Target, a DUF3298 domain-containing protein from Xanthomonadaceae: MWLPGRGEMLTAERLVPSAEGWQVVARQVAEQLAASAQVRAIDGALSPQERKSLLDSALRMIDEGTGPDPANFAQFEPVPAPDGRIAALRFVFPPYQVGPYADGVQYAQVPAATLLPYVAGEYQALFVQ

Starting binder, a nanobody (VHH): QVQLVESGGGLVQPGGSLRLSCAASGFTISFARMGWYRQAPGKQRELVARFRSELFIKYADSVKGRFTISGDNAKNTVYLQMNSLKPEDTAVYYCNAELYSTDKLGVKEDYWGQGTQVTVSS

Structure prediction before any mutation:
């Protein structure tokens, strides 16, 4: 994430230097992606067995692609509040990281309130308090 | 310090049931991938079941439909319910926890219990 006012590229590791922080982020992201996969698995043209097979595959890929390693969350962007501070981070997952190619790019959001306990002190002022 | 304490192993007849328990301390199981592995004499250790949450469970093909892994976050304990046991299920069963280091970002650490013997015979 680029910070124009500071002239720097903010990496996931610098923003959240806490291993506990990545556990919390990864769990919330995995749960959101699983909920989205369950919604996508509903298709009137597919048999119950085909729906289950697609969902099981997507859930396996979500699990593998959302371990609490900052490298899995390297792509993110701010969701601004009206005052311009960060209300949430939106994580971006390319095809095949958290689902089959047909699912395309996937997204999950983590609100500032969840992130702040784990955000490095020099960046906390960027977030809605 | 991380500890895994296994219990529930023993001798059972074919078709019987056992419930293995793995009590964890030093970390919260909801932040780990918990698993059961087994090793029979002369064989490689193999995955039996893996649990991250009720949404993220994996079973070895040989145990699907017979074994159920579950977690109890309040007790910080993972279970393996083993039904319809067969002689080929005879092995030492090990609890495993895969979690990320608290000291080094992105570094995975594996912790193992000492194992519990399961014997399925007439």
């Amino acid at each position: 994430m680029w910070l124009p006012g500071r002239g720097e590229m903010l990496t996931a590791e610098r923003l959240v230097p806490s291993a506990e922080g990545w556990q919390v982020v990864a769990r919330q992201v995995a749960e959101q992606l699983a909920a989205s996969a369950q919604v996508r698995a509903i298709d009137g043209a597919l048999s119950p067995q085909e729906r289950k097979s697609l969902l099981d595959s997507a859930l396996r890929m979500i699990d593998e692609g959302t371990g609490p390693d900052p490298a899995n969350f390297a792509q993110f962007e701010p969701v601004p509040a009206p005052d311009g501070r960060i209300a949430a981070l939106r994580f971006v997952f390319p095809p095949y990281q958290v689902g089959p190619y047909a699912d395309g790019v996937q997204y999950a959001q983590v609100p500032a309130a969840t992130l702040l306990p784990y955000v490095a002190g020099e960046y906390q002022a960027l977030f809605v308090q | 310090q991380v500890q895994l304490v296994e219990s529930g192993g023993g001798l059972v007849q074919p078709g019987g049931s056992l419930r293995l328990s793995c009590a964890a301390s030093g970390f919260t199981i909801s932040f780990a991938r918990m698993g059961w592995y087994r090793q029979a004499p002369g064989k490689q250790r193999e995955l039996v079941a893996r649990f991250r949450s009720e949404l993220f469970i994996k079973y070895a093909d040989s145990v699907k439909g017979r074994f159920t892994i579950s977690g109890d976050n309040a007790k910080n304990t993972v279970y393996l319910q083993m039904n319809s046991l067969k002689p080929e299920d005879t092995a030492v069963y090990y609890c495993n926890a895969e979690l990320y280091s608290t000291d080094k970002l992105g570094v995975k650490e594996d912790y193992w219990g000492q194992g519990t013997q399961v014997t399925v015979s007439s």

The site was a largely helical surface with adjoining loops. The binder's Arg33 (CDR1) and Arg52 (CDR2) formed salt bridges with target Asp63, and its Phe56 lay across a nearby nonpolar patch. From CDR3, Tyr100 and Leu105 reached the target loop running from Gly67 toward Pro70. Numbering is sequential along each chain, with no antibody scheme applied. All structures and outcomes here were computed by a structure prediction model, and none was measured.

The first design was S30I, in CDR1, where the serine only grazed target Arg27. The prediction was about the same as for the starting binder, which remained the current lead. Isoleucine did settle against Arg27, but that small contact apparently added little.

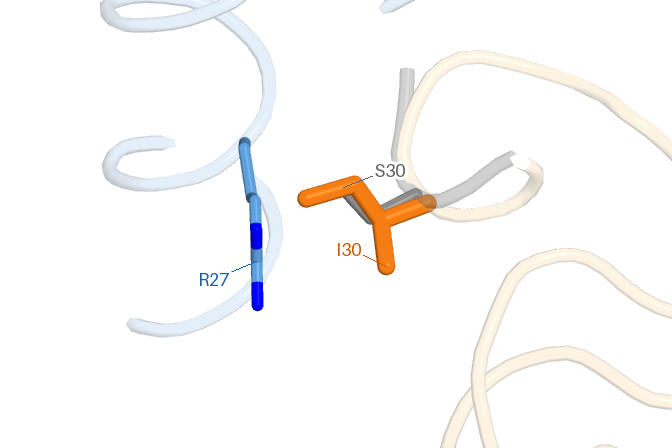
S30I beside target Arg27, with the old side chain gray, the new one orange and target residues blue. In every panel, a dashed line is a polar contact in that particular model; the description keeps to bonds found in a majority of the models.

K58Y replaced a CDR2 lysine that had no stable contact with the target. The predicted verdict was an improved binder, and it became the current lead. Tyrosine rested on target Arg60, while binder Arg33 added packing on target Asp63 and binder Leu55 reached target Glu31. An aromatic ring can lie along an arginine side chain, which probably suited this spot better than another positive charge.

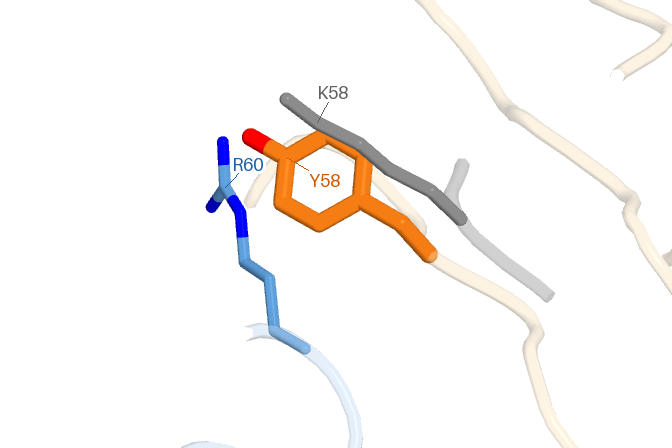
K58Y with target Arg60.

The next design combined R33K, F56M, Y100L and L105M. Arg33 had held target Asp63 through both side chain and backbone, and Phe56 had covered Ala30, Ala34, Leu59, Ile62 and Asp63. Tyr100 had lain along target Gly67 to Asp69, and Leu105 against Glu13, Pro17, Ala19, Trp22 and Pro70. Per the model, the set probably lowered affinity sharply. Lysine kept the salt bridge but lost the backbone hydrogen bond, Met56 missed Ala30, and Leu100 traded Gly67 and Asp69 for Gln23. Met105 kept its partners and added Ser18. Several losses may have accumulated, though none was isolated.

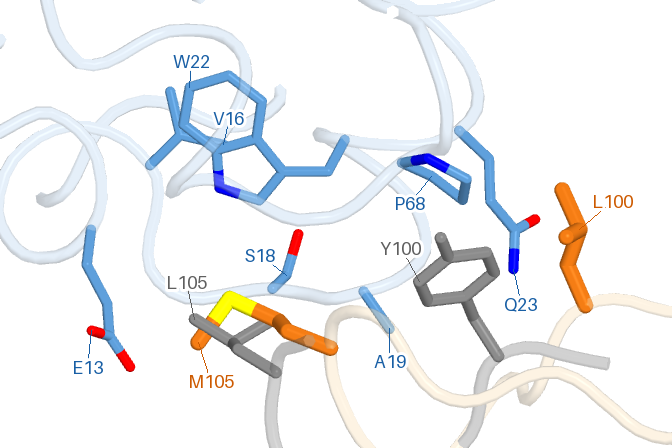
L105M and Y100L with target Glu13, Ala19, Trp22, Gln23 and Pro68.

F31Y, Y58F, Y100F and G106Y came together. Phe31 had touched target Gln23, Tyr58 had rested on Arg60, Tyr100 had followed the Gly67 loop, and Gly106 had skimmed Asp69 and Pro70. This form was predicted to grip the target far less tightly. Tyr31 and Phe58 broadened their contacts, but Phe100 kept only Pro68 of its loop, while gaining a backbone hydrogen bond to Gln23. Tyr106 found no lasting partner, and binder Leu105 came away from target Glu13, Pro17 and Ala19. A bulky ring replacing glycine may have disturbed CDR3.

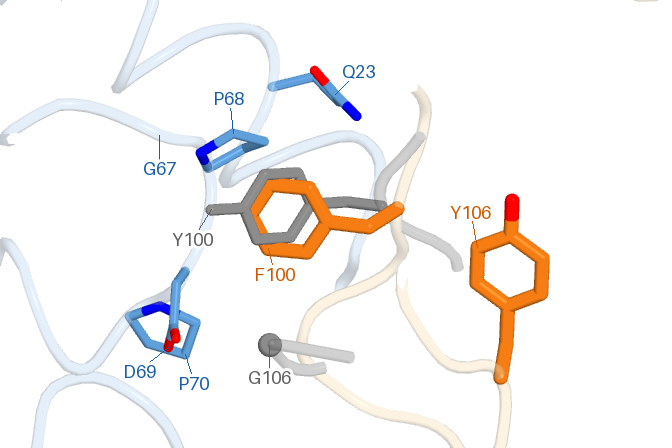
Y100F and G106Y with target Gln23 and Gly67 through Pro70.

F56N was tried alone, removing the ring that covered target Ala30, Ala34, Leu59, Ile62 and Asp63. The sequence containing it was predicted to bind much more loosely. The model could not place the binder with confidence, so no new contacts could be read. A small polar amide was probably a poor cover for this mostly hydrocarbon patch.

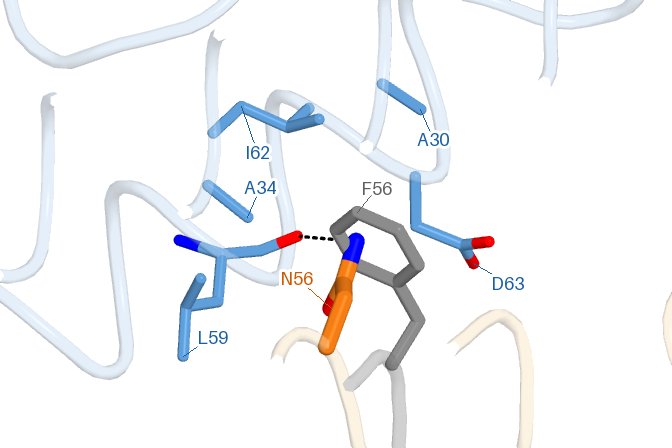
F56N with target Ala30, Ala34, Leu59, Ile62 and Asp63.

S30I returned, paired with L105I. Ser30 had no regular partner in the current lead, while Leu105 lay against target Glu13, Pro17, Ala19, Trp22 and Pro70. From what the model said, the pair likely diminished binding. Ile30 again met Arg27. Ile105 gained Ser18 but lost Glu13 and Trp22, and binder Tyr100 left target Asp69. Since S30I had been neutral earlier, an altered CDR3 fit was a plausible cause, though L105I was never tested alone.

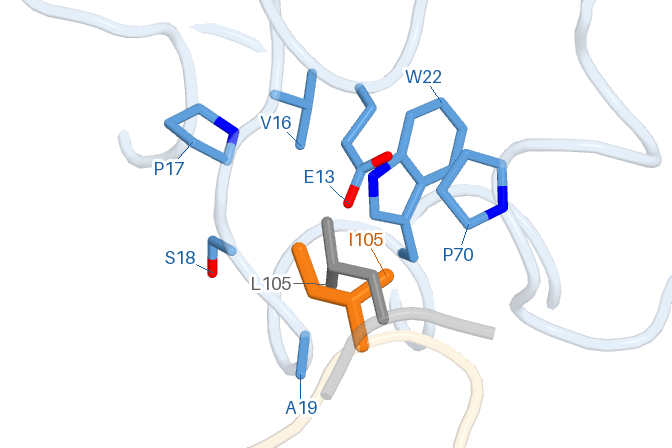
L105I with target Glu13, Pro17, Ser18, Ala19, Trp22 and Pro70.

L105I was then paired with F56L, changing the leucine near target Trp22 and the ring on the Ala34 and Leu59 patch. The model rated this an improvement, and both swaps entered the current lead. Leu56 covered less, keeping Ala34, Leu59 and Asp63, while Ile105 retained Trp22 this time. Binder Ser53 gained a hydrogen bond to target Glu31, and binder Leu55 moved from Glu31 to Ala35, with a backbone hydrogen bond to Gln38. A smaller but still nonpolar residue at 56 may have let CDR2 settle differently, though the gain belonged to the pair.

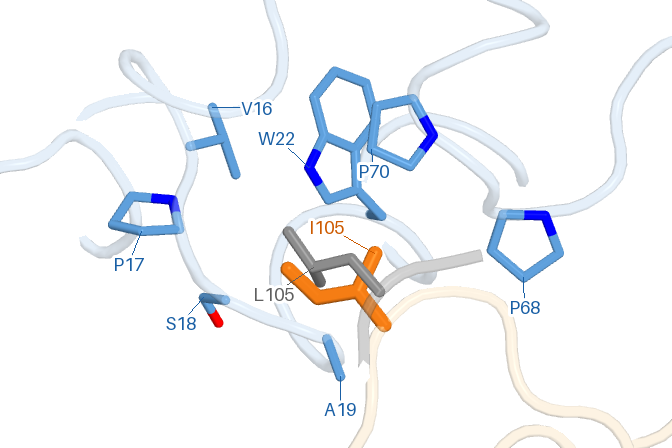
L105I with target Pro17, Ser18, Ala19, Trp22 and Pro70.

The following design carried F31Y and Y100K. Phe31 had only brushed target Arg27, whereas Tyr100 now packed on Gln23 and Pro68 and made a backbone hydrogen bond to Gln23. The computed verdict was a severely impaired binder. No reliable binding position emerged. Replacing a flat ring with a flexible, charged chain could have unseated CDR3, but F31Y may have contributed.

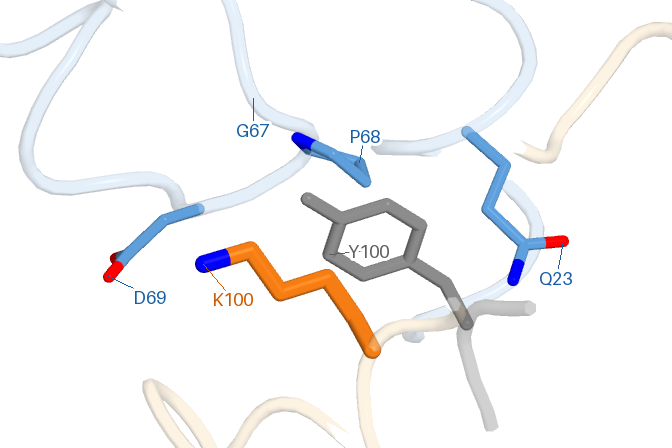
Y100K with target Gln23, Gly67, Pro68 and Asp69.

Y58K restored the original lysine. By now Tyr58 lay against target Asp56, Leu59, Arg60 and Asp63, and hydrogen-bonded to Asp63. Per the model, the swap probably cut affinity heavily. Lysine scarcely reached Arg60, binder Leu56 lost target Asp63, and binder Leu55 lost its hydrogen bond to target Gln38. This single swap supported the earlier result, suggesting that tyrosine both filled the surface and steadied its CDR2 neighbors.

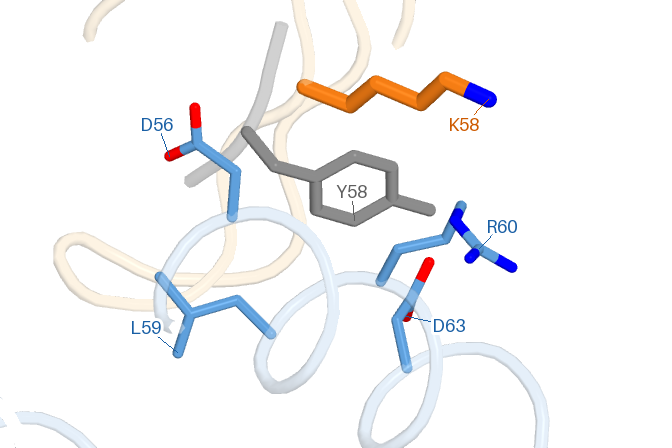
Y58K with target Asp56, Leu59, Arg60 and Asp63.

R52Q was combined with S101L. Arg52 had formed a salt bridge with target Asp63 and hydrogen bonds to Asp63 and Thr66, while Ser101 had a backbone hydrogen bond to Gln23. This form was expected to hold the target less tightly. Leu101 kept the backbone bond, but Gln52 made only glancing contact with Ala30 and Asp63. Losing arginine's charge and reach was the likelier cause, even though binder Arg50 picked up a salt bridge to Asp63.

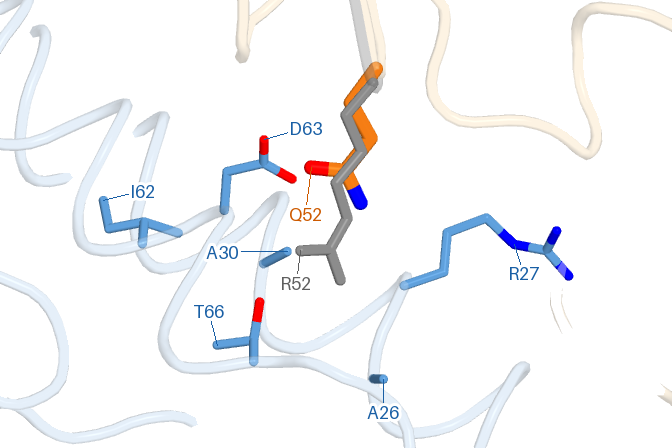
R52Q with target Ala30, Ile62, Asp63 and Thr66.

Y58F and Y100F removed the hydroxyls from the rings on target Asp56, Leu59, Arg60 and Asp63, and on Gln23 and Pro68, respectively. The sequence containing both bound more loosely in the prediction. Phe100 kept all the tyrosine's contacts, but Phe58 lost Asp56 and the hydrogen bond to Asp63. The bonds from binder Ser53 and Leu55 to target Glu31 and Gln38 also disappeared. This pointed to the Tyr58 hydroxyl, without isolating it.

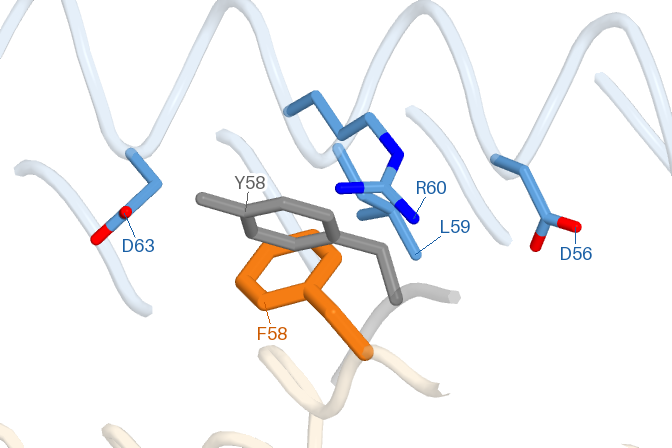
Y58F with target Asp56, Leu59, Arg60 and Asp63.

Another design brought F31Y, E54P, Y58R and E98D. Phe31 had grazed target Arg27, neither glutamate had a lasting partner, and Tyr58 had spanned the surface from Asp56 to Asp63. The model suggested that the set likely weakened binding. Tyr31 packed on Gln23 and Arg27, while Pro54 and Asp98 made no stable contact. Arg58 kept Arg60 and formed a salt bridge with target Glu64, which perhaps could not replace the ring's broader fit.

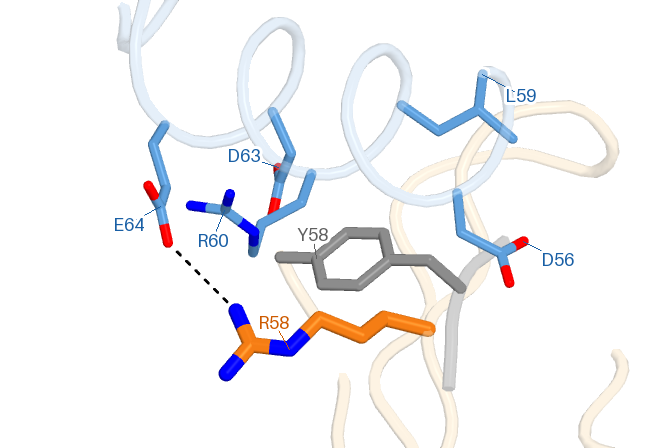
Y58R with target Asp56, Leu59, Arg60, Asp63 and Glu64.

S30I, I57K, Y59S and K104R all changed residues at the rim. Ser30 had brushed target Arg27, Ile57 had skimmed Asp56 and Leu59, Tyr59 had grazed Asp56 and Arg60, and Lys104 had just reached Ala19. The prediction was an improvement, and all four swaps joined the current lead. The new side chains remained peripheral, but binder Leu55 regained target Glu31 and binder Leu56 added target Ile62. Lys57 might have complemented the acidic target Asp56, although no salt bridge appeared, and the swapped residues' contacts did not explain the gain.

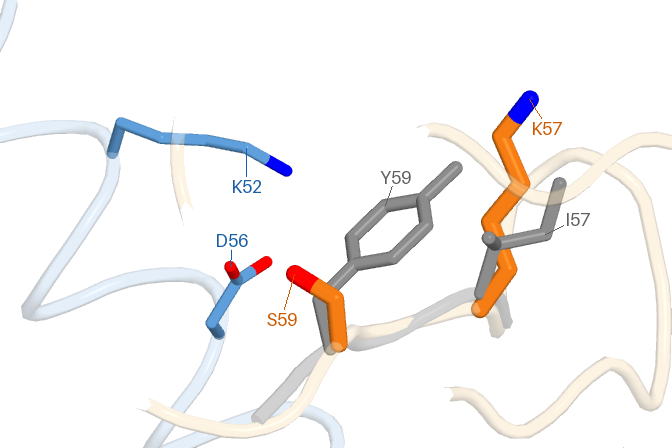
I57K and Y59S with target Lys52 and Asp56.

S53Q and L55G altered CDR2, where Ser53 hydrogen-bonded to target Glu31, and Leu55 packed on Glu31 and Ala35 with a backbone bond to Gln38. The modelled verdict was a greatly impaired binder. Its placement on the target became uncertain. Glycine would remove packing and loosen the loop, while glutamine might crowd the serine's space, and either could have been responsible.

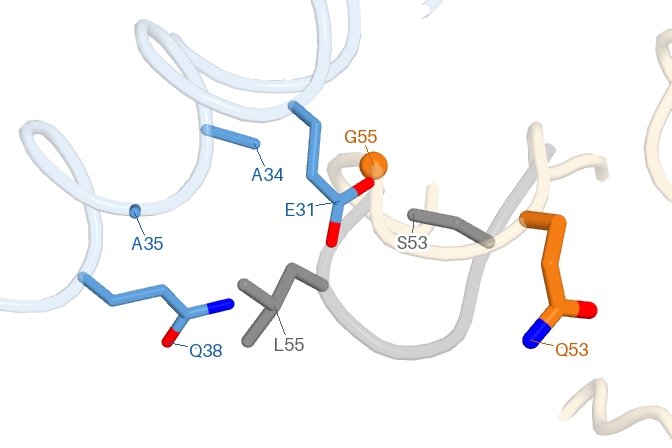
L55G and S53Q, laid onto the earlier design's pose, with target Glu31, Ala34, Ala35 and Gln38.

R33L, R52K, Y58H and G106E were tried together. Both arginines and Tyr58 had hydrogen-bonded to target Asp63, and Gly106 had skimmed Pro68 and Asp69. Per the model, affinity probably fell steeply. The binder shifted, with Leu33 offering only packing and Lys52 keeping a salt bridge but losing Thr66. His58 bonded to target Asp56 instead of Asp63, and Glu106 sat marginally against the like-charged Asp69. Dismantling the network around Asp63 was a likely explanation.

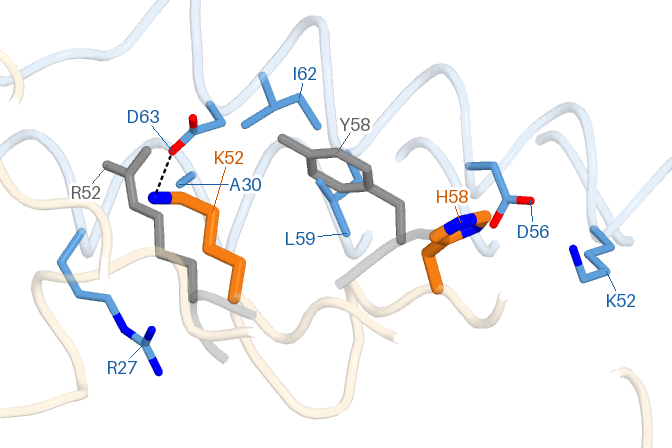
R52K and Y58H with target Ala30, Asp56, Leu59, Ile62 and Asp63.

F31Y, Y58I, D103S and R104P made up the next design. Phe31 had packed on target Arg27, Tyr58 had held its place from Asp56 to Asp63, and Asp103 and Arg104 had brushed Ala19. This form was predicted to grip less tightly. Tyr31 added Gln23 and Val24, but Ile58 lost Asp56 and the Asp63 hydrogen bond. Ser103 and Pro104 had no firm partners, and binder Tyr100 left target Gln23. The missing hydroxyl or a reshaped CDR3 could have mattered.

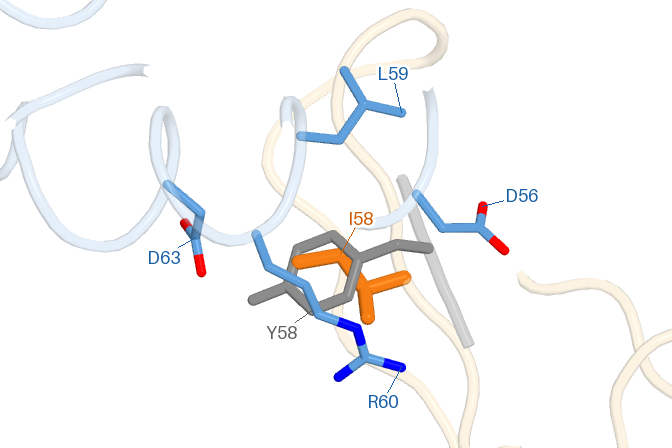
Y58I with target Asp56, Leu59, Arg60 and Asp63.

The best design overall carried S30I, F56L, I57K, K58Y, Y59S, K104R and L105I. It was predicted to bind far better than the starting nanobody, with a confidently modelled interface.

Final binder: QVQLVESGGGLVQPGGSLRLSCAASGFTIIFARMGWYRQAPGKQRELVARFRSELLKYSADSVKGRFTISGDNAKNTVYLQMNSLKPEDTAVYYCNAELYSTDRIGVKEDYWGQGTQVTVSS

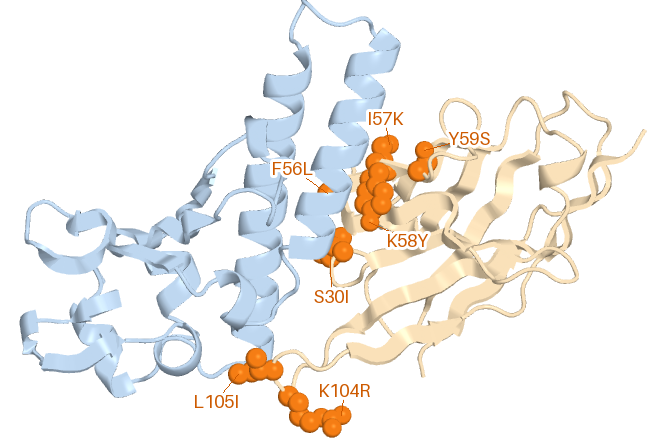
The final complex, with the target pale blue, the binder pale orange and side chains that differ from the start as orange spheres.

For this target, the predictions favored surrounding Asp63 with binder Arg33, Arg52 and Tyr58. The arginines supplied charge and backbone hydrogen bonds, while the tyrosine combined a ring against target Leu59 and Arg60 with a hydrogen bond to Asp63. Binder position 56 favored a nonpolar side chain over target Ala34, Leu59 and Ile62, with leucine in the best design. Next to it, binder Ser53 and Leu55 engaged target Glu31, Ala35 and Gln38. In CDR3, the favored arrangement placed an aromatic residue at 100 against target Gln23 and Pro68, and a branched nonpolar one at 105 among Pro17, Ala19, Trp22 and Pro70.

The clearest things to avoid, in the predictions, were asparagine at binder position 56 and lysine at 58. Designs that replaced either arginine, Tyr100 or Gly106, changed Ser53 and Leu55, or included F31Y also fared worse, though always with several swaps at once. Rim positions tolerated change, but an added contact did not by itself mean tighter predicted binding.